Biochemist: The target is small ribosomal subunit protein bS6 from a Deltaproteobacteria bacterium: MQQYETLFVLHPEVPEAHVREIIERAKKLLEGMGAQVGQVHEWGLRDLAYPIQKLRRGNYVVIEYAATGEAVRELERTLRIADEVLRYISVRAAEVTRKVRPSRRKPVRPAAVADAPATVE

The starting binder is an antibody Fv: VH: EVKLVESGGGLVQPGGSLRLACATSGFNFENHRMSWVRQPPGKALEWLGFIRAEYKGGTTEYSASVKGRFTISRDNSQSSLYLQMNTLRAEDSATYYCARPGKWFSFYLDYWGQGTLVTVSA VL: DIVMTQSPSSLAVSAGEKVTMNCKSSQSLYFLGYQSNQLAWYQQKPGQSPKLLIYWASKRASGVPDRFTGSGSGTDFALTISSVQAEDLAVYYCKQDYFLSTFGGGTKLEIK

Predicted structure:
Amino acid sequence: MQQYETLFVLHPEVPEAHVREIIERAKKLLEGMGAQVGQVHEWGLRDLAYPIQKLRRGNYVVIEYAATGEAVRELERTLRIADEVLRYISVRAAEVTRKVRPSRRKPVRPAAVADAPATVE
Amino acid sequence: EVKLVESGGGLVQPGGSLRLACATSGFNFENHRMSWVRQPPGKALEWLGFIRAEYKGGTTEYSASVKGRFTISRDNSQSSLYLQMNTLRAEDSATYYCARPGKWFSFYLDYWGQGTLVTVSA
Amino acid sequence: DIVMTQSPSSLAVSAGEKVTMNCKSSQSLYFLGYQSNQLAWYQQKPGQSPKLLIYWASKRASGVPDRFTGSGSGTDFALTISSVQAEDLAVYYCKQDYFLSTFGGGTKLEIK
């Protein structure tokens, strides 16, 4: 079990109610794989560091959770195939039980792979 | 109103090539995956492949039956989907449909064109 | 490839009767990322393009009458028409979307 943060950026046309559905599906996925979901931060509509095919903005969400590496990979596979998701990145955080750290977030990069849904192997 | 209209079907000889088009209107084409399906006369539907939206990389996936022979492409400026069919065989004779997958966590085909007939015969 | 087997291949019933047709997949269609079974049903009336009826195994598409019900999970799925009407004359196809896509062979429904 390791501490993770996953940032994902949603298409600006995704309705607010659907954003909540995506977050709940991500939480259920993680919890179904034994993860402990922490805080969820909805950072809102923000400018992209650089555009994606004329898209200038995205809706930013961060999920904090403790999980196995397998759970992170399954979450990322789901985010990779979802049409709602422009970019995602997961980072392994130091154990955070003893302090809150300012984010040293990496620049958001779009996921390059857009595979059809696949089985867990 | 969502519309999908296929064109470009016709008679072609084995080994030949044909390019089908699907003109779309009534939705933001550039943000949608698009799919091709065919149906030989009197037979079942067969999924052929899809193309992703450009913001997801514009990449394609194909069924084994056509991979390497068929190419799906799109022109977002004209809201049009294409199917390039090469090395055609008699078993490729079918009505070809373009179809739009649903949006957001969706792969089911919620809109279909009327189809265009391709006949491959000597 | 995921193989989709539909049964029966055809059936004939009188108007007003209840019918159930089955669709079986060679592997589970439950996709964990969506918490949903990736199975859809399509209706194709004679001379027409297919029309979506059911998605995610049990959700009705817009405009589909309540008499159409999708059920099942994992590998076993069914489409039920609670009171068949004359306009339900069609071939019904299931399609999996778990890995790429595969249609079943179809079930032809005739009305006596």

Where do they meet?

Structural biologist: On target helices and loops, around His11 to Met33, Gln53 to Leu55, and Arg77 to Leu86. All structures and binding effects here are computed, not measured. Numbering runs sequentially along each chain. Binder residues are marked heavy or light; the rest are the target's.

Biochemist: The first round combines heavy p.Arg52Trp, heavy p.Ser106Gly and light p.Leu32Lys. Of the old residues, only the leucine has steady contacts, with Leu29 and Met33. Is binding enhanced?

Structural biologist: Yes, it is predicted to be, and this becomes the incumbent, the design we build on. Heavy Trp52 rests against Ile81, the glycine makes no steady contact, and the lysine only grazes Leu29 and Glu74. Covering hydrophobic Ile81 may help, but no substitution is tested alone.

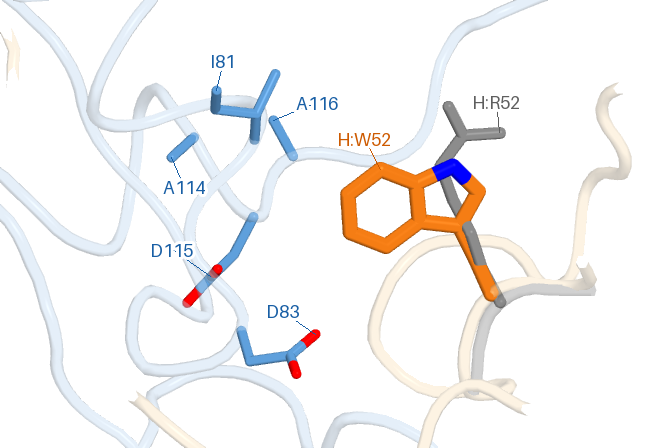
Heavy p.Arg52Trp near Ile81 and Asp83, with the old side chain gray, the new one orange and target residues blue. The close-ups each come from a single predicted structure, whose polar contacts are dashed; the description keeps to bonds found in a majority of the models.

Biochemist: Heavy Asn31 hydrogen-bonds to Glu13. Heavy Tyr55 lies against His11, Leu55 and Leu86 and hydrogen-bonds to the Asp83 backbone. How would binding shift with heavy p.Asn31Gly, heavy p.Tyr55Phe and light p.Lys32Arg?

Structural biologist: It is predicted to weaken greatly. Light Arg32 reaches Leu29 and Met33, but heavy Phe55 keeps only His11 and Leu86, and the glycine loses Glu13. Removing the hydrogen-bonding hydroxyl and amide plausibly explains the cost.

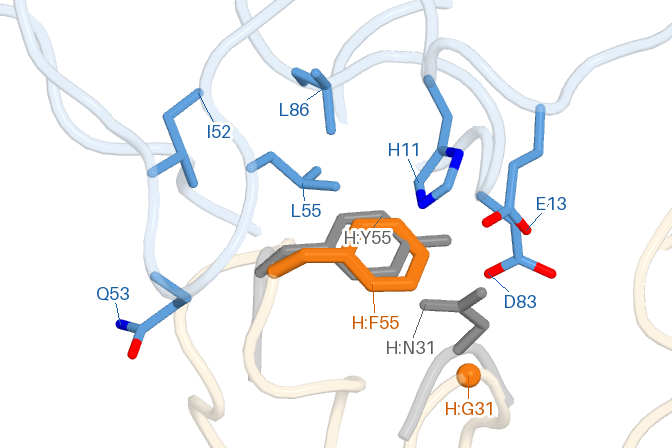
Heavy p.Tyr55Phe and p.Asn31Gly near His11, Glu13, Leu55, Asp83 and Leu86.

Biochemist: Heavy Phe105 touches His18, while light Tyr34 skims Arg25, Thr78, Ile81 and Ala82. Claim: heavy p.Phe105Gly with light p.Tyr34Glu beats the incumbent. Agree or disagree?

Structural biologist: Agree, modelled binding improves, and both carry forward. The pose shifts, light Glu34 settles against Arg25, and heavy Trp104 gains Glu13; the glycine has no steady partner. An acid may suit the positive arginine, or glycine may let the loop resettle.

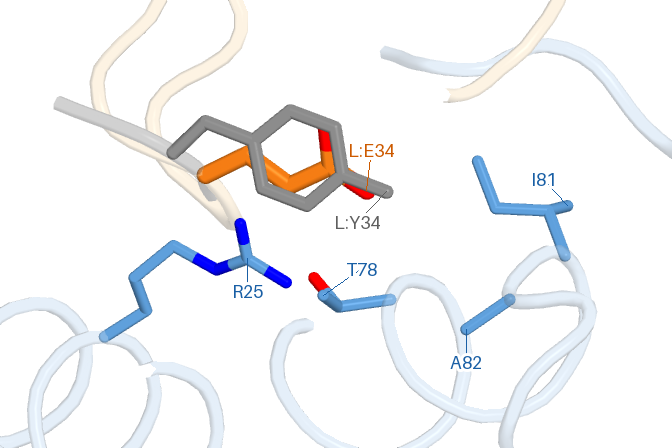
Light p.Tyr34Glu near Arg25, Thr78, Ile81 and Ala82.

Biochemist: Heavy Trp104 nestles among His11, Glu13, Val14, His18, Asp83 and Glu84. Say we introduce heavy p.Trp104Asn. Gain, loss, or no real change?

Structural biologist: A large predicted loss. The pose moves, and the asparagine offers just a hydrogen bond from its backbone to Asp83. A small amide probably cannot replace the broad indole ring spanning these target loops.

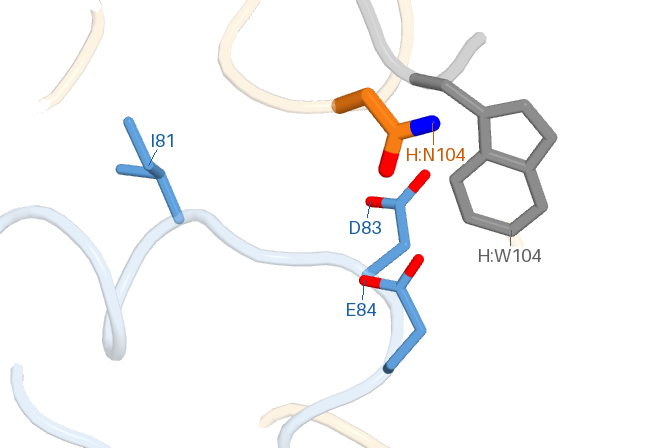
Heavy p.Trp104Asn near Ile81, Asp83 and Glu84, with the old binder laid onto the new pose.

Biochemist: Heavy Tyr55 sits between His11, Leu55, Asp83 and Leu86; light Tyr98 touches Val120 and Glu121. Does heavy p.Tyr55Arg with light p.Tyr98Trp disrupt association?

Structural biologist: Yes, severely in the prediction. No reliable pose emerges, so contacts cannot explain it, though a charged side chain may sit poorly beside those leucines.

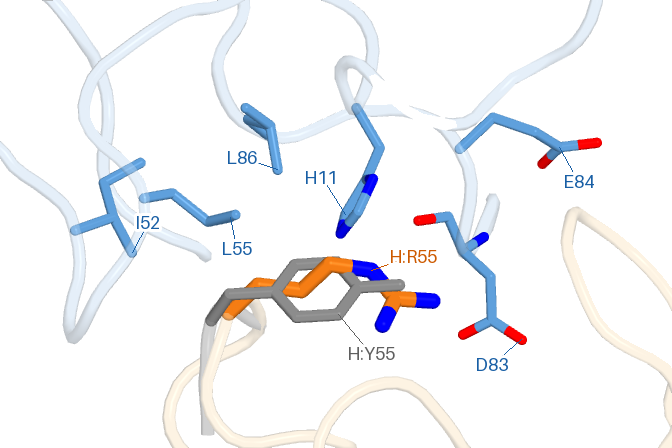
Heavy p.Tyr55Arg laid onto the incumbent's pose, near His11, Leu55, Asp83 and Leu86.

Biochemist: Light Gln35 hydrogen-bonds to the Arg25 backbone and leans on Arg25 and Lys28. Is binding enhanced by light p.Gln35Asp?

Structural biologist: No, predicted binding is greatly diminished. Aspartate forms a salt bridge with Lys28, but the backbone bond goes, the pose shifts, and heavy Lys103 loses Glu13. Glutamine's reach and hydrogen-bond donor apparently matter more than a new charge pair.

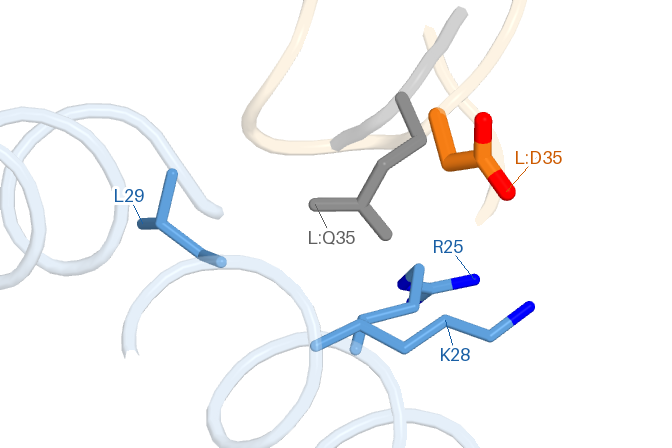
Light p.Gln35Asp near Arg25, Lys28 and Leu29.

Biochemist: Heavy Lys56 hydrogen-bonds to the backbone of Leu79, Arg80, Ala82 and Val85. Light Phe31 touches Thr78, Ile81 and Val120, and light Glu34 touches Arg25. How would binding shift with heavy p.Lys56Asp, light p.Phe31Glu and light p.Glu34Tyr?

Structural biologist: It is expected to weaken sharply, with no dependable pose. Aspartate cannot donate to backbone carbonyls, and glutamate is a poor partner for Ile81; either could contribute.

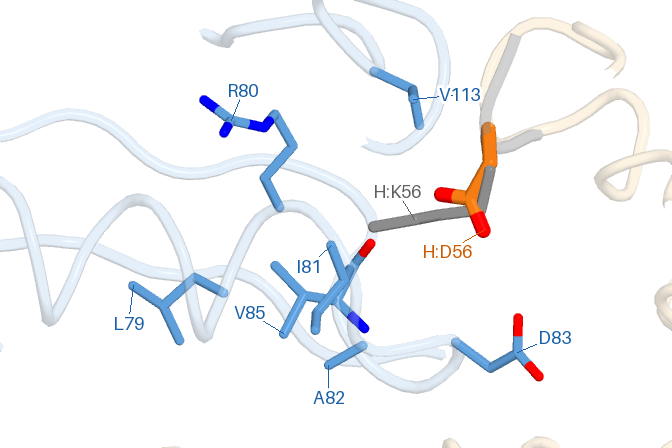
Heavy p.Lys56Asp laid onto the incumbent's pose, near Leu79, Arg80, Ala82 and Val85.

Biochemist: Heavy Asp110, in CDR-H3, has no steady target contact. Claim: heavy p.Asp110Ala makes a better binder. Agree or disagree?

Structural biologist: Agree, it is predicted to bind better and becomes the incumbent. Alanine has no steady partner either, so contacts do not explain the gain. Removing a negative charge might help near this acidic stretch of target, or alter the loop's shape.

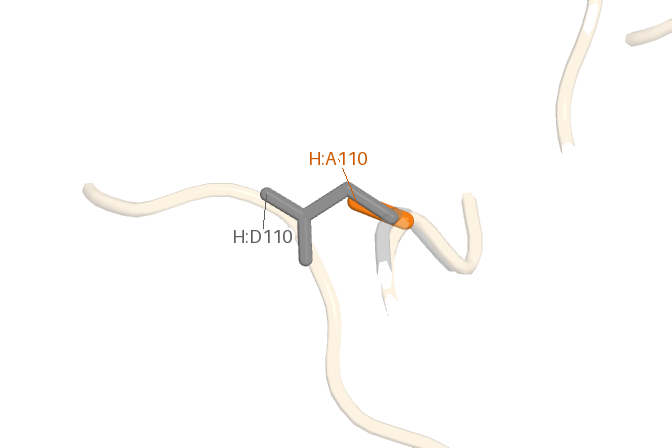
Heavy p.Asp110Ala, with no target residue close enough to draw.

Biochemist: Heavy Trp52 covers Ile81, and light Lys32 now brushes Leu29 and Met33. Does heavy p.Trp52Arg with light p.Lys32Pro disrupt association?

Structural biologist: Yes, modelled association weakens. The arginine finds no steady contact, the proline only grazes Leu29, and light Phe31 also loses Ile81. That suggests aromatic cover on Ile81 is useful, although proline could also distort its loop.

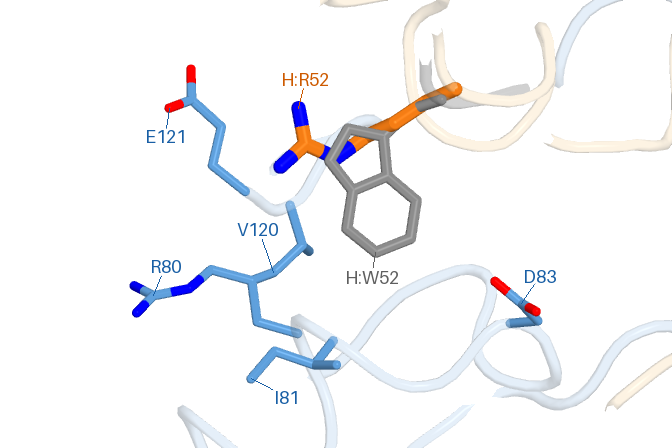
Heavy p.Trp52Arg near Arg80, Ile81 and Asp83.

Biochemist: Say we introduce heavy p.Arg33Met, p.Lys56His and p.Trp104Leu. The arginine forms a salt bridge with Asp83, the lysine holds the backbone around Arg80, and the tryptophan lies between His11 and Glu84. Gain, loss, or no real change?

Structural biologist: A large computed loss, without a trustworthy pose. A charge pair, backbone bonds and ring packing are probably all compromised, and their shares cannot be separated.

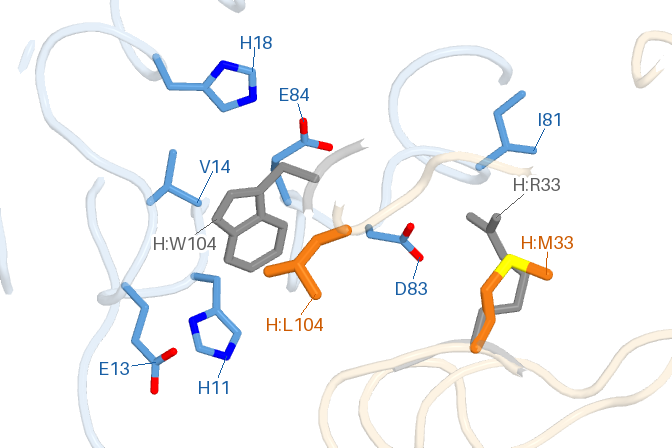
Heavy p.Trp104Leu and p.Arg33Met laid onto the incumbent's pose, near His11, Val14, Asp83 and Glu84.

Biochemist: Heavy Glu30 forms a salt bridge with Lys54, while light Gly33 skims Arg25, Leu29 and Thr78. Is binding enhanced by heavy p.Glu30Asp with light p.Gly33Ala?

Structural biologist: No, it is diminished in the prediction. The shorter acid scarcely reaches Lys54. Alanine meets Thr78, but light Phe31 loses that residue and light Glu34 loses Arg25. Lost reach, crowding by the added methyl, or both may be responsible.

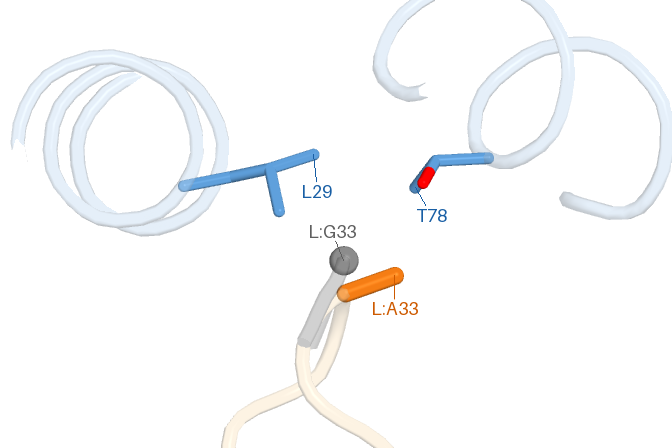
Light p.Gly33Ala near Leu29 and Thr78.

Biochemist: Heavy Lys103 pairs with Glu13, and heavy Tyr55 and heavy Trp104 both contact His11 and Asp83. How would binding shift with heavy p.Tyr55Asn, p.Lys103Asn and p.Trp104Val?

Structural biologist: It is predicted to fall steeply. The binder cannot be placed with confidence, but giving up both rings and the charge presumably leaves too little to grip these loops.

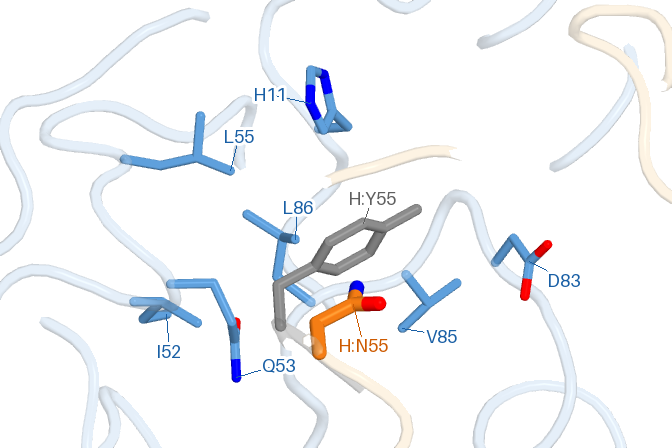
Heavy p.Tyr55Asn near His11, Leu55, Asp83 and Leu86.

Biochemist: Take heavy p.Tyr55Trp, heavy p.Lys103Glu and light p.Glu34Leu, whose old residues contact the Leu55 patch, Glu13 and Arg25, respectively. Claim: this beats the incumbent. Agree or disagree?

Structural biologist: Disagree; modelled binding is worse. Heavy Trp55 keeps the Asp83 backbone bond and adds Ile52, but heavy Glu103 loses the salt bridge and light Leu34 merely brushes Arg25 and Thr78. Poorer charge matching may be the cause, leaving tryptophan's own effect unknown.

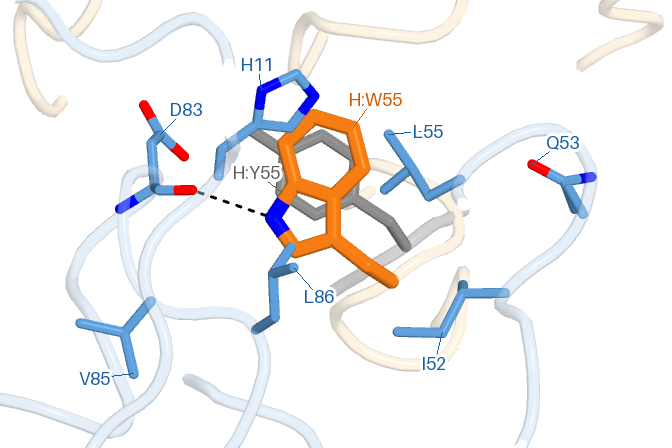
Heavy p.Tyr55Trp near His11, Ile52, Leu55, Asp83 and Leu86.

Biochemist: Say we make heavy p.Tyr55Gln alone, replacing the ring that lies against His11, Leu55, Asp83 and Leu86. Gain, loss, or no real change?

Structural biologist: A large predicted loss. Glutamine still bonds to the Asp83 backbone and touches Leu86, but gives up His11 and Leu55. The hydrogen bond seems insufficient without the ring's packing.

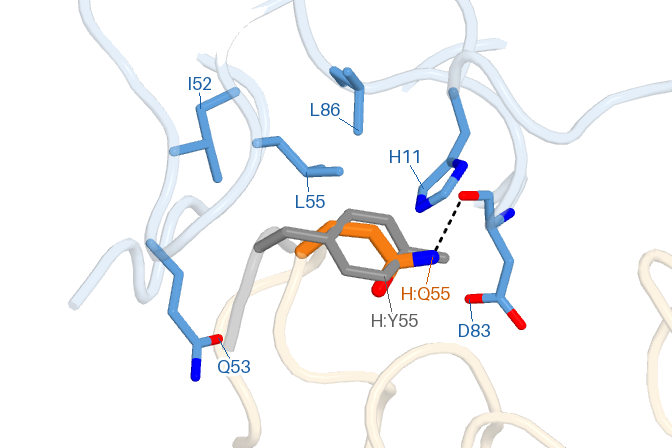
Heavy p.Tyr55Gln near His11, Leu55, Asp83 and Leu86.

Biochemist: Heavy Tyr55 fills that same patch, heavy Gly106 grazes Asp83, and light Gln35 holds Arg25 and Lys28. Do heavy p.Tyr55Asn, heavy p.Gly106Asn and light p.Gln35Glu together disrupt association?

Structural biologist: Yes, computed association suffers badly, and no credible pose remains. Losing the ring and the glutamine's donor would fit the single substitutions at those positions; the glycine's part is unclear.

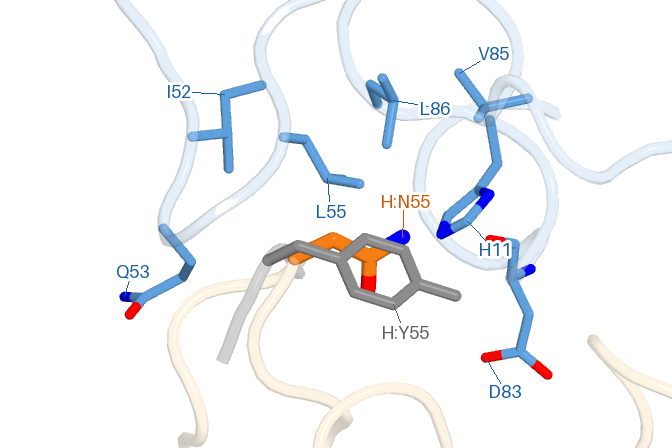
Heavy p.Tyr55Asn laid onto the incumbent's pose, near His11, Leu55, Asp83 and Leu86.

Biochemist: Heavy Lys56 still bonds to the backbone of Leu79, Arg80, Ala82 and Val85. Is binding enhanced by heavy p.Lys56Tyr?

Structural biologist: No, predicted binding is greatly diminished, with no reliable pose to inspect. Lysine's flexible, positive tip probably caps the carbonyls at the end of the target helix, which a bulky neutral ring cannot mimic.

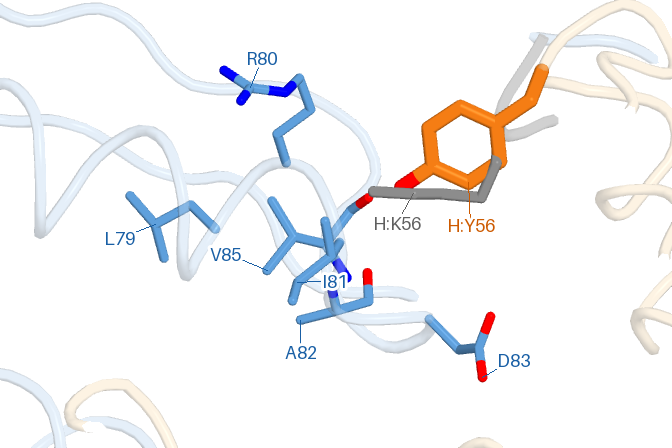
Heavy p.Lys56Tyr laid onto the incumbent's pose, near Leu79, Arg80, Ala82 and Val85.

Biochemist: Which design is best overall?

Structural biologist: The one carrying heavy p.Arg52Trp, p.Phe105Gly, p.Ser106Gly and p.Asp110Ala, with light p.Leu32Lys and p.Tyr34Glu. It is predicted to bind far better than the start, with a confidently modelled interface: VH: EVKLVESGGGLVQPGGSLRLACATSGFNFENHRMSWVRQPPGKALEWLGFIWAEYKGGTTEYSASVKGRFTISRDNSQSSLYLQMNTLRAEDSATYYCARPGKWGGFYLAYWGQGTLVTVSA VL: DIVMTQSPSSLAVSAGEKVTMNCKSSQSLYFKGEQSNQLAWYQQKPGQSPKLLIYWASKRASGVPDRFTGSGSGTDFALTISSVQAEDLAVYYCKQDYFLSTFGGGTKLEIK

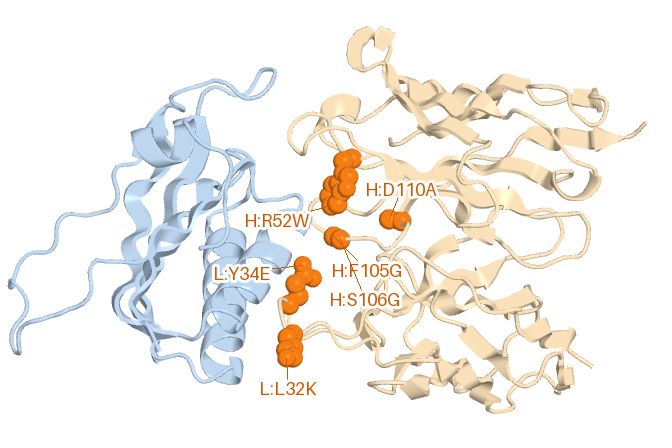
The final complex, with the target pale blue, the binder pale orange and side chains that differ from the start as orange spheres.

Biochemist: What does this target want from a binder?

Structural biologist: The predictions favor broad rings beside His11 and Asp83: heavy Trp104, and heavy Tyr55 with its hydrogen-bonding hydroxyl. They also favor donors that reach the target's backbone, heavy Lys56 and light Gln35. Single substitutions support each of these positions.

Less directly, they favor aromatic cover on Ile81 from heavy Trp52 and light Phe31, and complementary charges: heavy Arg33 with Asp83, heavy Lys103 with Glu13, heavy Glu30 with Lys54, and light Glu34 beside Arg25. Glycines are accommodated at heavy 105 and 106, and alanine is preferred to aspartate at heavy 110.

They argue against shrinking the central rings, reversing or shortening the paired charges, and trading a backbone hydrogen bond for a salt bridge.